Side-Chain Requirements for an Antibody Against Lambda Head Decoration Protein D

A protein surface made largely of loops poses an awkward chemical problem. It exposes backbone carbonyls, amides and charged side chains that are well solvated by water, and a binder must compensate any that it buries while finding enough nonpolar surface to rest against. The site considered here is of this kind and belongs to bacteriophage lambda head decoration protein D, in a sequence from Vibrio.

The target sequence is: MSIFSKRTEFKLASVVATNKLNQTRNIGIKSGVTGLKRGLVVIIKSTGIEPWDGTAAGKLAITIQALQEGHTSIPCLVTGGYLATQVSVGDAPINEAQKLALMASILFEGQ

The starting antibody Fv is: VH: EVQLVQSGAEVKKPGESLKISCKGSGYTYTGLYMHWVRQAPGQRLEWMGSIFVYTGTPAYNQKFKDRFVFSLDTSVSTAYLQISSLKAEDTAVYYCARFSAYESSYWGQGTTVTVSS VL: DIQMTQSPSSVSASVGDRVTITCSASQGIDVVVNWYQQKPGKAPKLLIYHNSKLDSGVPSRFSGSGSGTDFTLTISSLQPEDFATYYCQYIYNNIRTFGGGTKLEIK

In silico complex, binder last:
């Protein structure tokens, strides 16, 4: 049943909303970073991406797939529209203050 | 598959300190925070706070900003709760936990701490 | 700080009864609630996540509902194994605030 292969409700649903501003890029992962799941907000640093803690300032992006074993980069939405019900910050659903913070990175809630 | 194994029960006297460990396995893709939850005998669950596993940045419930310190040793996949200047009221079961936005939760078995004079 | 008020603090009911437990948040926007069952000497067990979604393996007699500030856990037909204390848990960012608990006792 669920493709969120454990006790999850994840389906094949996309993280990305339809939008002409959508840009995706494969971005290198900071050494030692693990646990990158689909729809996670990450922060881009000179050392690579890492999960966003919900407060740090900087360029944000959203993973569009889970990290594959052995990979050192991951595709991320770097600008454009996202489906808020598919996005998490840390281990919680994205909230309104965080949606506002994402707008500074040209990431906005879409349909 | 995700398992959180906590250090064993502790019996302490007031004024002493202790450090509870919580070692995880399967850890690397199920959650980004380690949470600490306290339950005094016969009492409710109390969220003490959390630590962000990638930066080691703790966030404390205001009630637990004093005498309680969260830390990590990523080299051994272990989180720690340190309690200093123990008081009788610190007698409780202490849980570590991983929570997820869209998945199940994972709890350690609990560490019973008894502080008696 | 957002406070969770859980009621009732205890309830006595018979097997087969419908039991409703409520949880109210002091502020309503962006509130997500999980529900846990805890039996003596055990770690809590997740029942309901994200307001209304049933965790794997949890009997369908358990259901969750609510939005805004008010959330409800319902057991539609109480069974003997449902003896436990039930907690709501408010979720906002990494914050996890538990309600005061509801001790369910069988008459």
């Amino acid at each position: 049943m669920s493709i969120f292969s454990k006790r999850t409700e994840f389906k094949l649903a996309s993280v990305v909303a339809t939008n002409k501003l959508n840009q995706t890029r494969n971005i290198g992962i900071k050494s030692g970073v693990t646990g990158l799941k689909r729809g996670l907000v990450v922060i881009i640093k000179s050392t690579g991406i890492e999960p966003w803690d919900g407060t740090a300032a900087g360029k944000l992006a959203i993973t569009i797939q889970a990290l594959q074993e052995g990979h050192t980069s991951i595709p991320c939405l770097v600008t454009g529209g996202y489906l808020a019900t598919q996005v998490s910050v840390g281990d919680a659903p994205i909230n309104e203050a965080q949606k506002l913070a994402l707008m500074a990175s040209i990431l906005f809630e879409g349909q | 598959e995700v398992q959180l194994v906590q250090s064993g029960a502790e019996v302490k006297k007031p004024g002493e300190s202790l450090k509870i460990s919580c070692k995880g396995s399967g850890y690397t893709y199920t959650g980004l925070y380690m949470h600490w939850v306290r339950q005094a005998p016969g009492q409710r669950l109390e969220w003490m706070g959390s630590i962000f596993v990638y930066t080691g940045t703790p966030a404390y419930n205001q009630k637990f900003k004093d005498r309680f310190v969260f830390s990590l040793d990523t080299s051994v996949s272990t989180a720690y709760l340190q309690i200093s200047s123990l008081k009788a009221e610190d007698t409780a079961v202490y849980y570590c936990a991983r929570f997820s936005a869209y998945e199940s939760s994972y709890w350690g078995q609990g560490t019973t701490v008894t502080v008696s004079s | 700080d957002i406070q969770m008020t859980q009621s009732p603090s205890s309830v006595s009911a018979s097997v087969g009864d419908r039991v409703t437990i409520t949880c109210s948040a002091s502020q309503g926007i962006d509130v997500v609630v999980n529900w846990y069952q805890q039996k003596p000497g055990k770690a809590p067990k997740l029942l309901i996540y994200h307001n209304s979604k049933l965790d794997s393996g949890v009997p369908s007699r358990f259901s969750g509902s609510g939005s805004g500030t008010d959330f409800t856990l319902t057991i539609s037909s109480l069974q003997p194994e449902d003896f436990a204390t039930y907690y709501c848990q408010y979720i906002y960012n990494n914050i996890r605030t538990f309600g005061g608990g509801t001790k369910l006792e069988i008459k």

Residues are numbered sequentially along each chain, not by an antibody convention. The prefixes H: and L: mark the heavy and light chains, and unprefixed residues belong to the target. All structures and binding changes are computational predictions, not measurements. Each candidate is made from, and compared with, the best design so far, called the template.

In the starting model, CDR-H1 and CDR-H3 meet the target loop running from G90 to P93, CDR-H2 lies against V33, T34 and P51, and the light chain reaches from D91 to Q98.

The first candidate, H:Y102->F in CDR-H3, is predicted to be neutral. The tyrosine rests against F10 and P93 and hydrogen-bonds to the T85 backbone. Phenylalanine gives up that bond and the F10 contact, but keeps P93 and lies along T85 to S88, while L:V32 also reaches P93. The new packing may offset the missing hydroxyl. The template is unchanged.

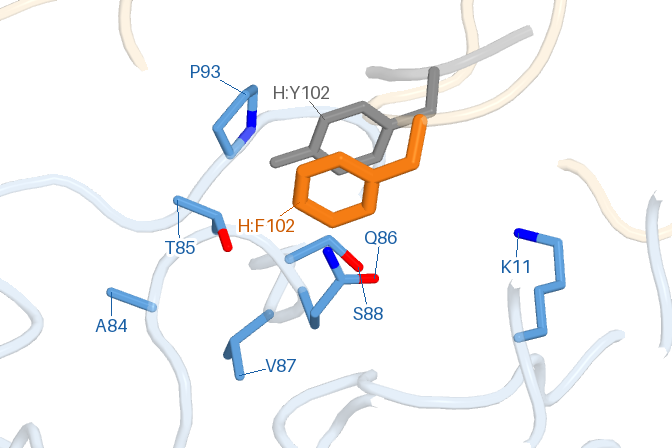
H:Y102->F is shown near target K11, A84 to S88 and P93, with the old side chain gray, the new one orange and target residues blue. Here and below, any dashes link polar atoms that lie close in one sampled model; the discussion ignores those that don't recur across predictions.

In CDR-H1, H:Y33->R also leaves the prediction about level and is not retained. Tyrosine covers G90 and D91 and bonds to D91 through its backbone, whereas arginine bonds to the D53 backbone. The pose shifts: H:Y102 gains S88, D91 and A92, while H:L32 leaves L40, H:Y54 leaves T34 and H:A101 leaves A92. These gains and losses appear to balance.

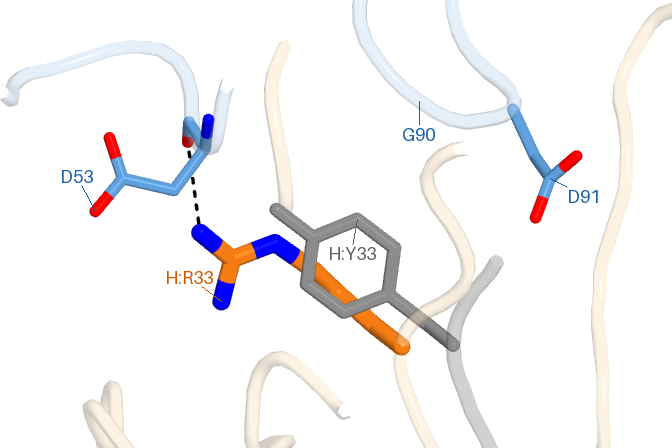
H:Y33->R is shown with target D53, G90 and D91.

The calculation is indifferent to H:T55->N in CDR-H2. Threonine has no persistent target contact and asparagine only grazes D53, as might be expected of a position on the rim. Threonine stays.

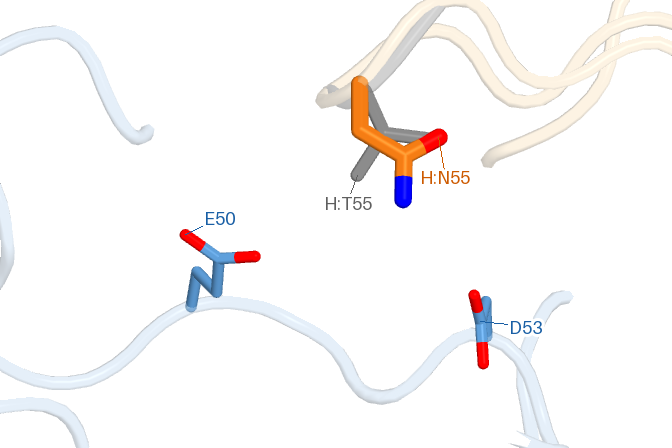
H:T55->N is shown beside target E50 and D53.

Combining H:A101->L in CDR-H3 with L:D30->N in CDR-L1 is predicted to be neutral. Leucine contacts D91, A92 and P93 but lacks the main-chain hydrogen bond that alanine makes with D91. Asparagine removes a like-charge approach to E96, yet also loses the aspartate's bond to the E96 backbone and only brushes I94 and E96. The pose moves, and H:Y102 and L:H50 leave P93 as L:V32 arrives there. The effects cannot be separated, and neither replacement is kept.

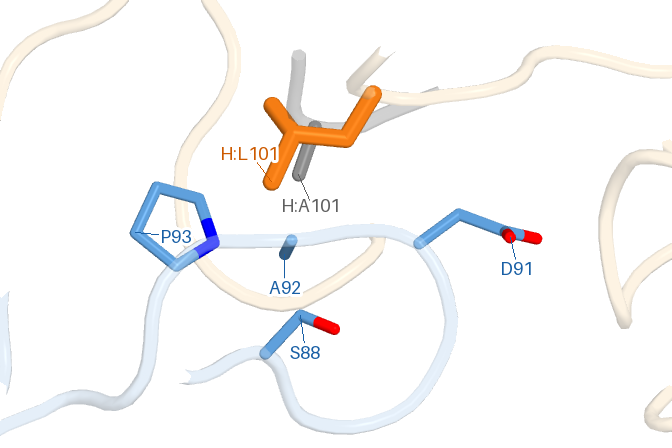
H:A101->L is shown with target S88, D91, A92 and P93.

The pair H:F99->L and L:Y92->P underperforms in silico and is dropped. In the template, H:F99 of CDR-H3 lightly touches D91, and L:Y92 of CDR-L3 lies against N95. The candidate has no reliable pose from which to read new contacts. Proline could distort its loop, or the lost phenylalanine could have supported CDR-H3, but neither explanation is established.

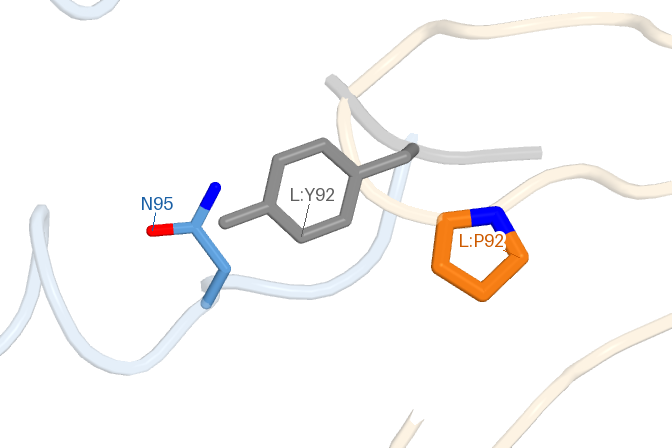
L:Y92->P is shown next to target N95.

L:R96->W, in CDR-L3, is predicted to be strongly deleterious. Arginine hydrogen-bonds to the backbone of D91 and places a positive charge near this acidic residue. With tryptophan, the complex cannot be modelled with confidence. A rigid, neutral ring is probably a poor substitute for a flexible cationic donor here, and arginine remains.

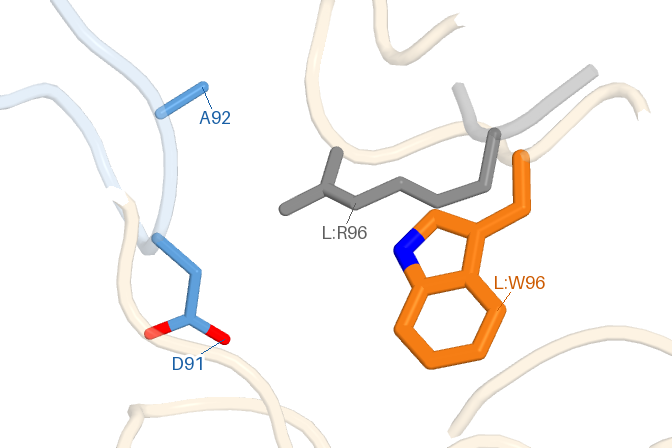
L:R96->W is shown with target D91 and A92.

The calculation disfavors H:Y54->K in CDR-H2. Tyrosine lies against V33, T34 and P51 and forms hydrogen bonds with T34, including its backbone. The lysine variant's placement is uncertain, but a thin, charged chain seems unlikely to reproduce a flat ring with a polar tip. The template stands.

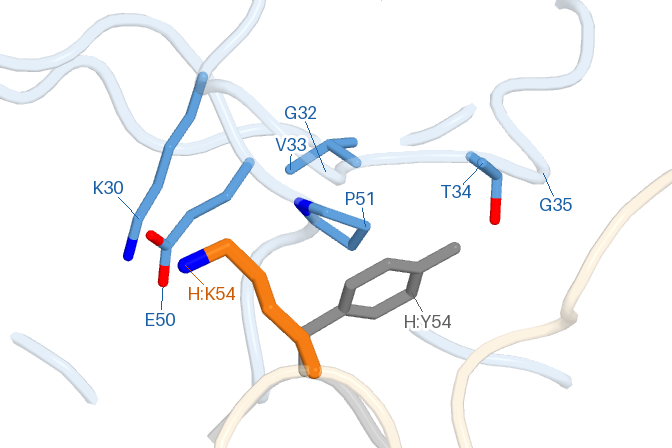
H:Y54->K, with the variant laid onto the template's pose, is shown among target K30, G32 to G35, E50 and P51.

H:L32->K, in CDR-H1, is likewise predicted to be deleterious and is discarded. Leucine sits against L40, P51, G90 and D91, and its backbone bonds to D91. No dependable binding geometry emerges for lysine. The likely cost is that of bringing a charge into a largely nonpolar patch, despite the acid at its edge.

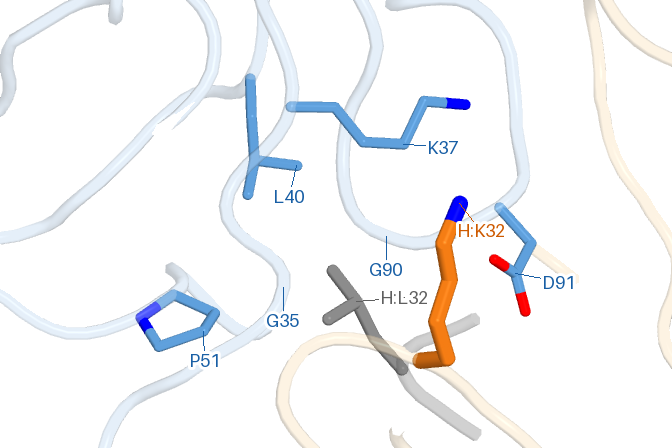
H:L32->K is shown with target G35, K37, L40, P51, G90 and D91.

Together, H:Y33->H and L:Y92->L underperform in silico. Histidine keeps the backbone bond and the packing at D91 and adds a side-chain bond to it, but no longer covers G90. Leucine loses the tyrosine's contact with N95. Elsewhere, H:Y54 leaves T34, while H:Y102 gains S88 and L:V32 gains P93. Lost aromatic surface at either position may be responsible, and neither replacement is adopted.

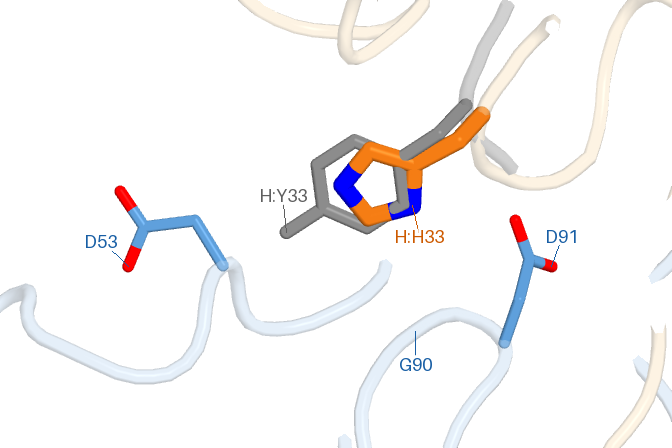
H:Y33->H is shown with target D53, G90 and D91.

L:I91->V, in CDR-L3, is strongly favored by the calculation. Isoleucine only skims A92 and P93, whereas valine, one carbon smaller, settles against A92. L:R96 now forms a salt bridge with D91, although the backbones of H:L32 and H:Y33 lose their bonds to that residue. A plausible inference is that the smaller side chain lets the target loop seat differently, bringing the opposite charges together. This candidate becomes the template.

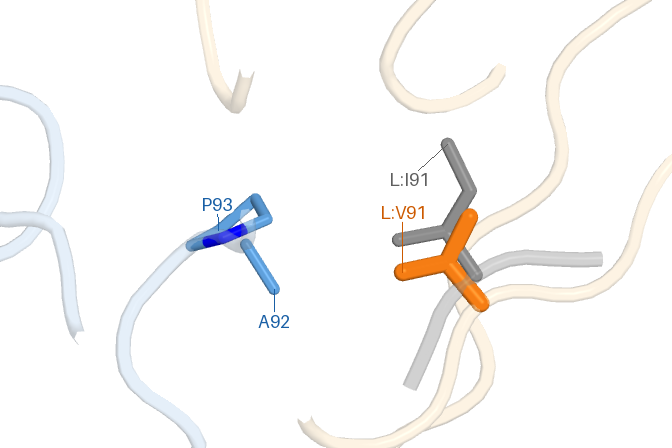
L:I91->V is shown against target A92 and P93.

The combination of H:Y29->S in CDR-H1 and H:S100->E in CDR-H3 outperforms the new template in silico. Serine gives up the tyrosine's contact with G35. At H:100, a serine that scarcely reaches K37 and D91 becomes a glutamate that forms a salt bridge with K37. H:Y33 regains G90, and L:N94 exchanges its bond to the D91 backbone for bonds to the V89 backbone and the D91 side chain. The ion pair is an attractive explanation, but neither replacement is tested alone. Both are carried forward into the template.

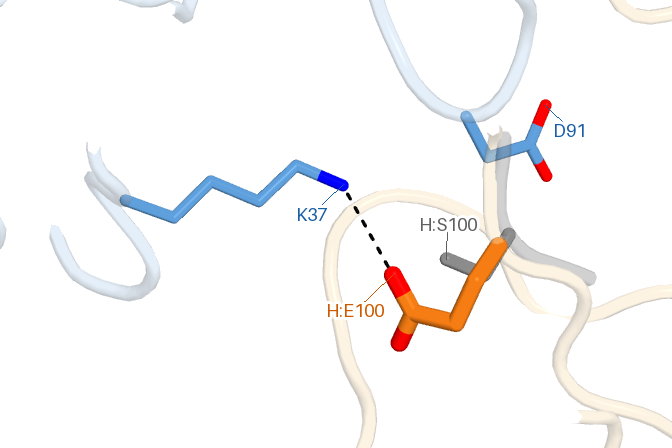
H:S100->E is shown with target K37 and D91.

A candidate bearing H:Y33->N and, in CDR-L1, L:V32->Y is predicted to be strongly deleterious and is set aside. Asparagine touches and hydrogen-bonds to D91 but leaves G90 uncovered. The new tyrosine reaches P93, where valine has no lasting contact, and H:Y54 gains P51. However, L:N94 loses its bonds to V89 and D91, which suggests that the added contacts disturb the fit around the central loop.

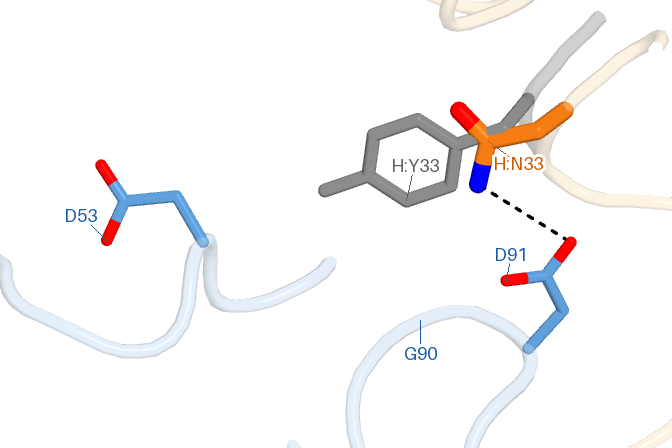
H:Y33->N is shown near target D53, G90 and D91.

H:Y102->L with L:D30->L is disfavored by the calculation. In this template H:Y102 bonds to the backbones of A84 and V87 and rests on T85, V87 and P93, whereas leucine contacts only Q86. At L:30, leucine still touches E96 and removes the like charge, but loses N95 and the bond to the E96 backbone. H:A101 gains packing against D91. The lost ring may matter most, though the pairing prevents a firm assignment. Neither leucine is kept.

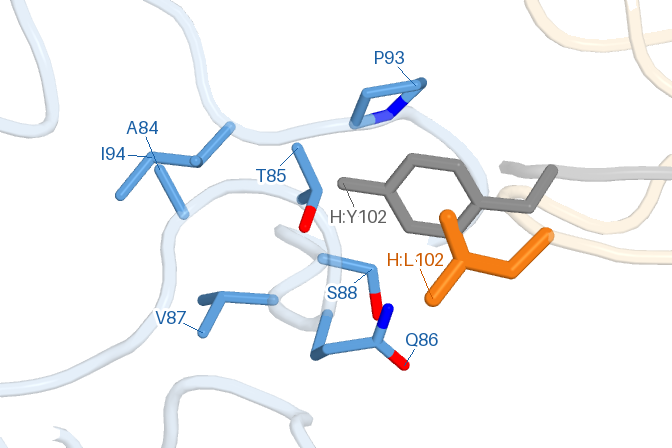
H:Y102->L is shown with target A84 to S88, P93 and I94.

On its own, H:Y33->N underperforms in silico and is not adopted. Asparagine again bonds to D91 at the expense of G90. L:N94 again loses V89 and the D91 side chain, returning to the D91 backbone, and H:Y54 trades E50 for P51. This replacement therefore suffices to disrupt the L:N94 bonds, perhaps by competing for D91. Because the penalty is smaller than in the earlier pair, L:V32->Y appears to add a cost in that background.

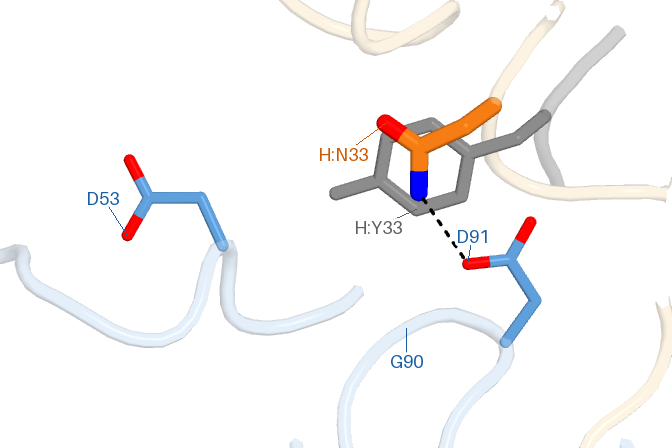
H:Y33->N, as a single replacement, is shown with target D53, G90 and D91.

Pairing H:Y102->F with L:D55->E in CDR-L2 is predicted to be neutral. Phenylalanine cannot bond to the A84 and V87 backbones, but it retains T85, V87 and P93 and adds Q86. Neither acid at L:55 engages the target. As in the first candidate, the hydroxyl seems dispensable while the ring remains. The template is retained.

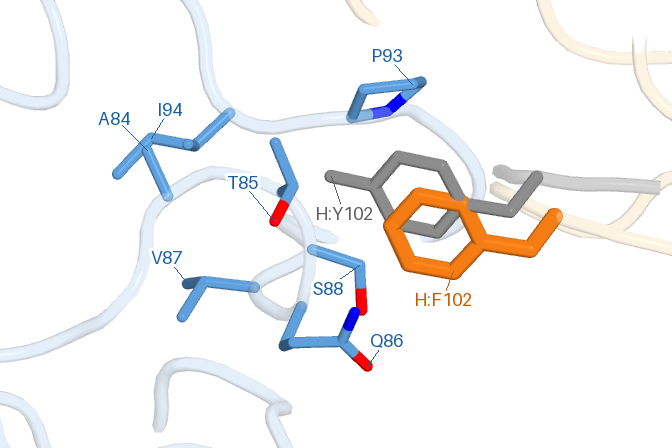
H:Y102->F is shown with target A84 to S88, P93 and I94.

The adjacent replacements H:L32->H and H:Y33->F are predicted to be deleterious together. Histidine keeps L40 and P51 but loses the leucine's contacts with G35 and G90. Phenylalanine only brushes D53, G90 and D91, where tyrosine sits firmly on the latter two. New contacts of H:S29 with G35 and H:F52 with D53 apparently do not make up for the looser fit around G90, and the pair is discarded.

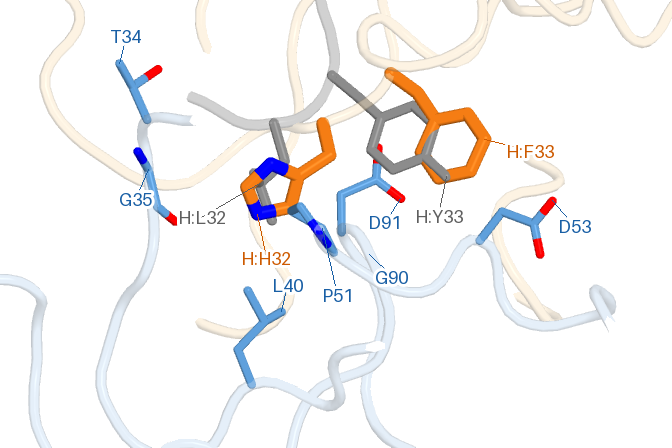
H:L32->H and H:Y33->F are shown with target T34, G35, L40, P51, D53, G90 and D91.

The best design overall carries L:I91->V, H:Y29->S and H:S100->E. It greatly outperforms the starting Fv in silico, and its interface is predicted with moderate confidence.

Its sequence is: VH: EVQLVQSGAEVKKPGESLKISCKGSGYTSTGLYMHWVRQAPGQRLEWMGSIFVYTGTPAYNQKFKDRFVFSLDTSVSTAYLQISSLKAEDTAVYYCARFEAYESSYWGQGTTVTVSS VL: DIQMTQSPSSVSASVGDRVTITCSASQGIDVVVNWYQQKPGKAPKLLIYHNSKLDSGVPSRFSGSGSGTDFTLTISSLQPEDFATYYCQYVYNNIRTFGGGTKLEIK

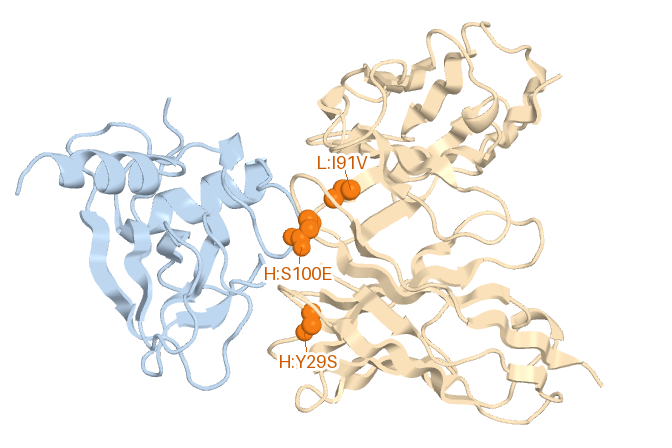
The final complex is shown with the target pale blue, the binder pale orange and the side chains that differ from the start as orange spheres.

The predictions favor an interface organized around D91, with arginine at L:96 supplying a countercharge and H:H35, L:N94 and the backbone of H:A101 supplying hydrogen bonds. Beside it, valine at L:91 suits A92 better than isoleucine and gives the clearest single gain. Glutamate at H:100 complements K37, although its benefit is seen only together with serine at H:29.

Around this polar center, the calculation prefers leucine at H:32 against L40, P51 and G90, and tyrosine at H:54, which in the final model lies along K30, G32, V33 and E50. Tyrosine at H:33 covers G90 and D91, and arginine matches it only in a shifted pose of the starting design. At H:102, either tyrosine or phenylalanine serves against T85, V87 and P93. At the edge, L:N93 bonds to N95 and Q98, and removing the charge of L:D30 near E96 brings no predicted gain in the pairs examined.

The predictions argue against lysine at H:32 or H:54, tryptophan at L:96, and a short polar residue at H:33, even one that offers D91 another hydrogen bond. On this surface, a new contact appears worthwhile only when the surrounding packing and polar network can accommodate it.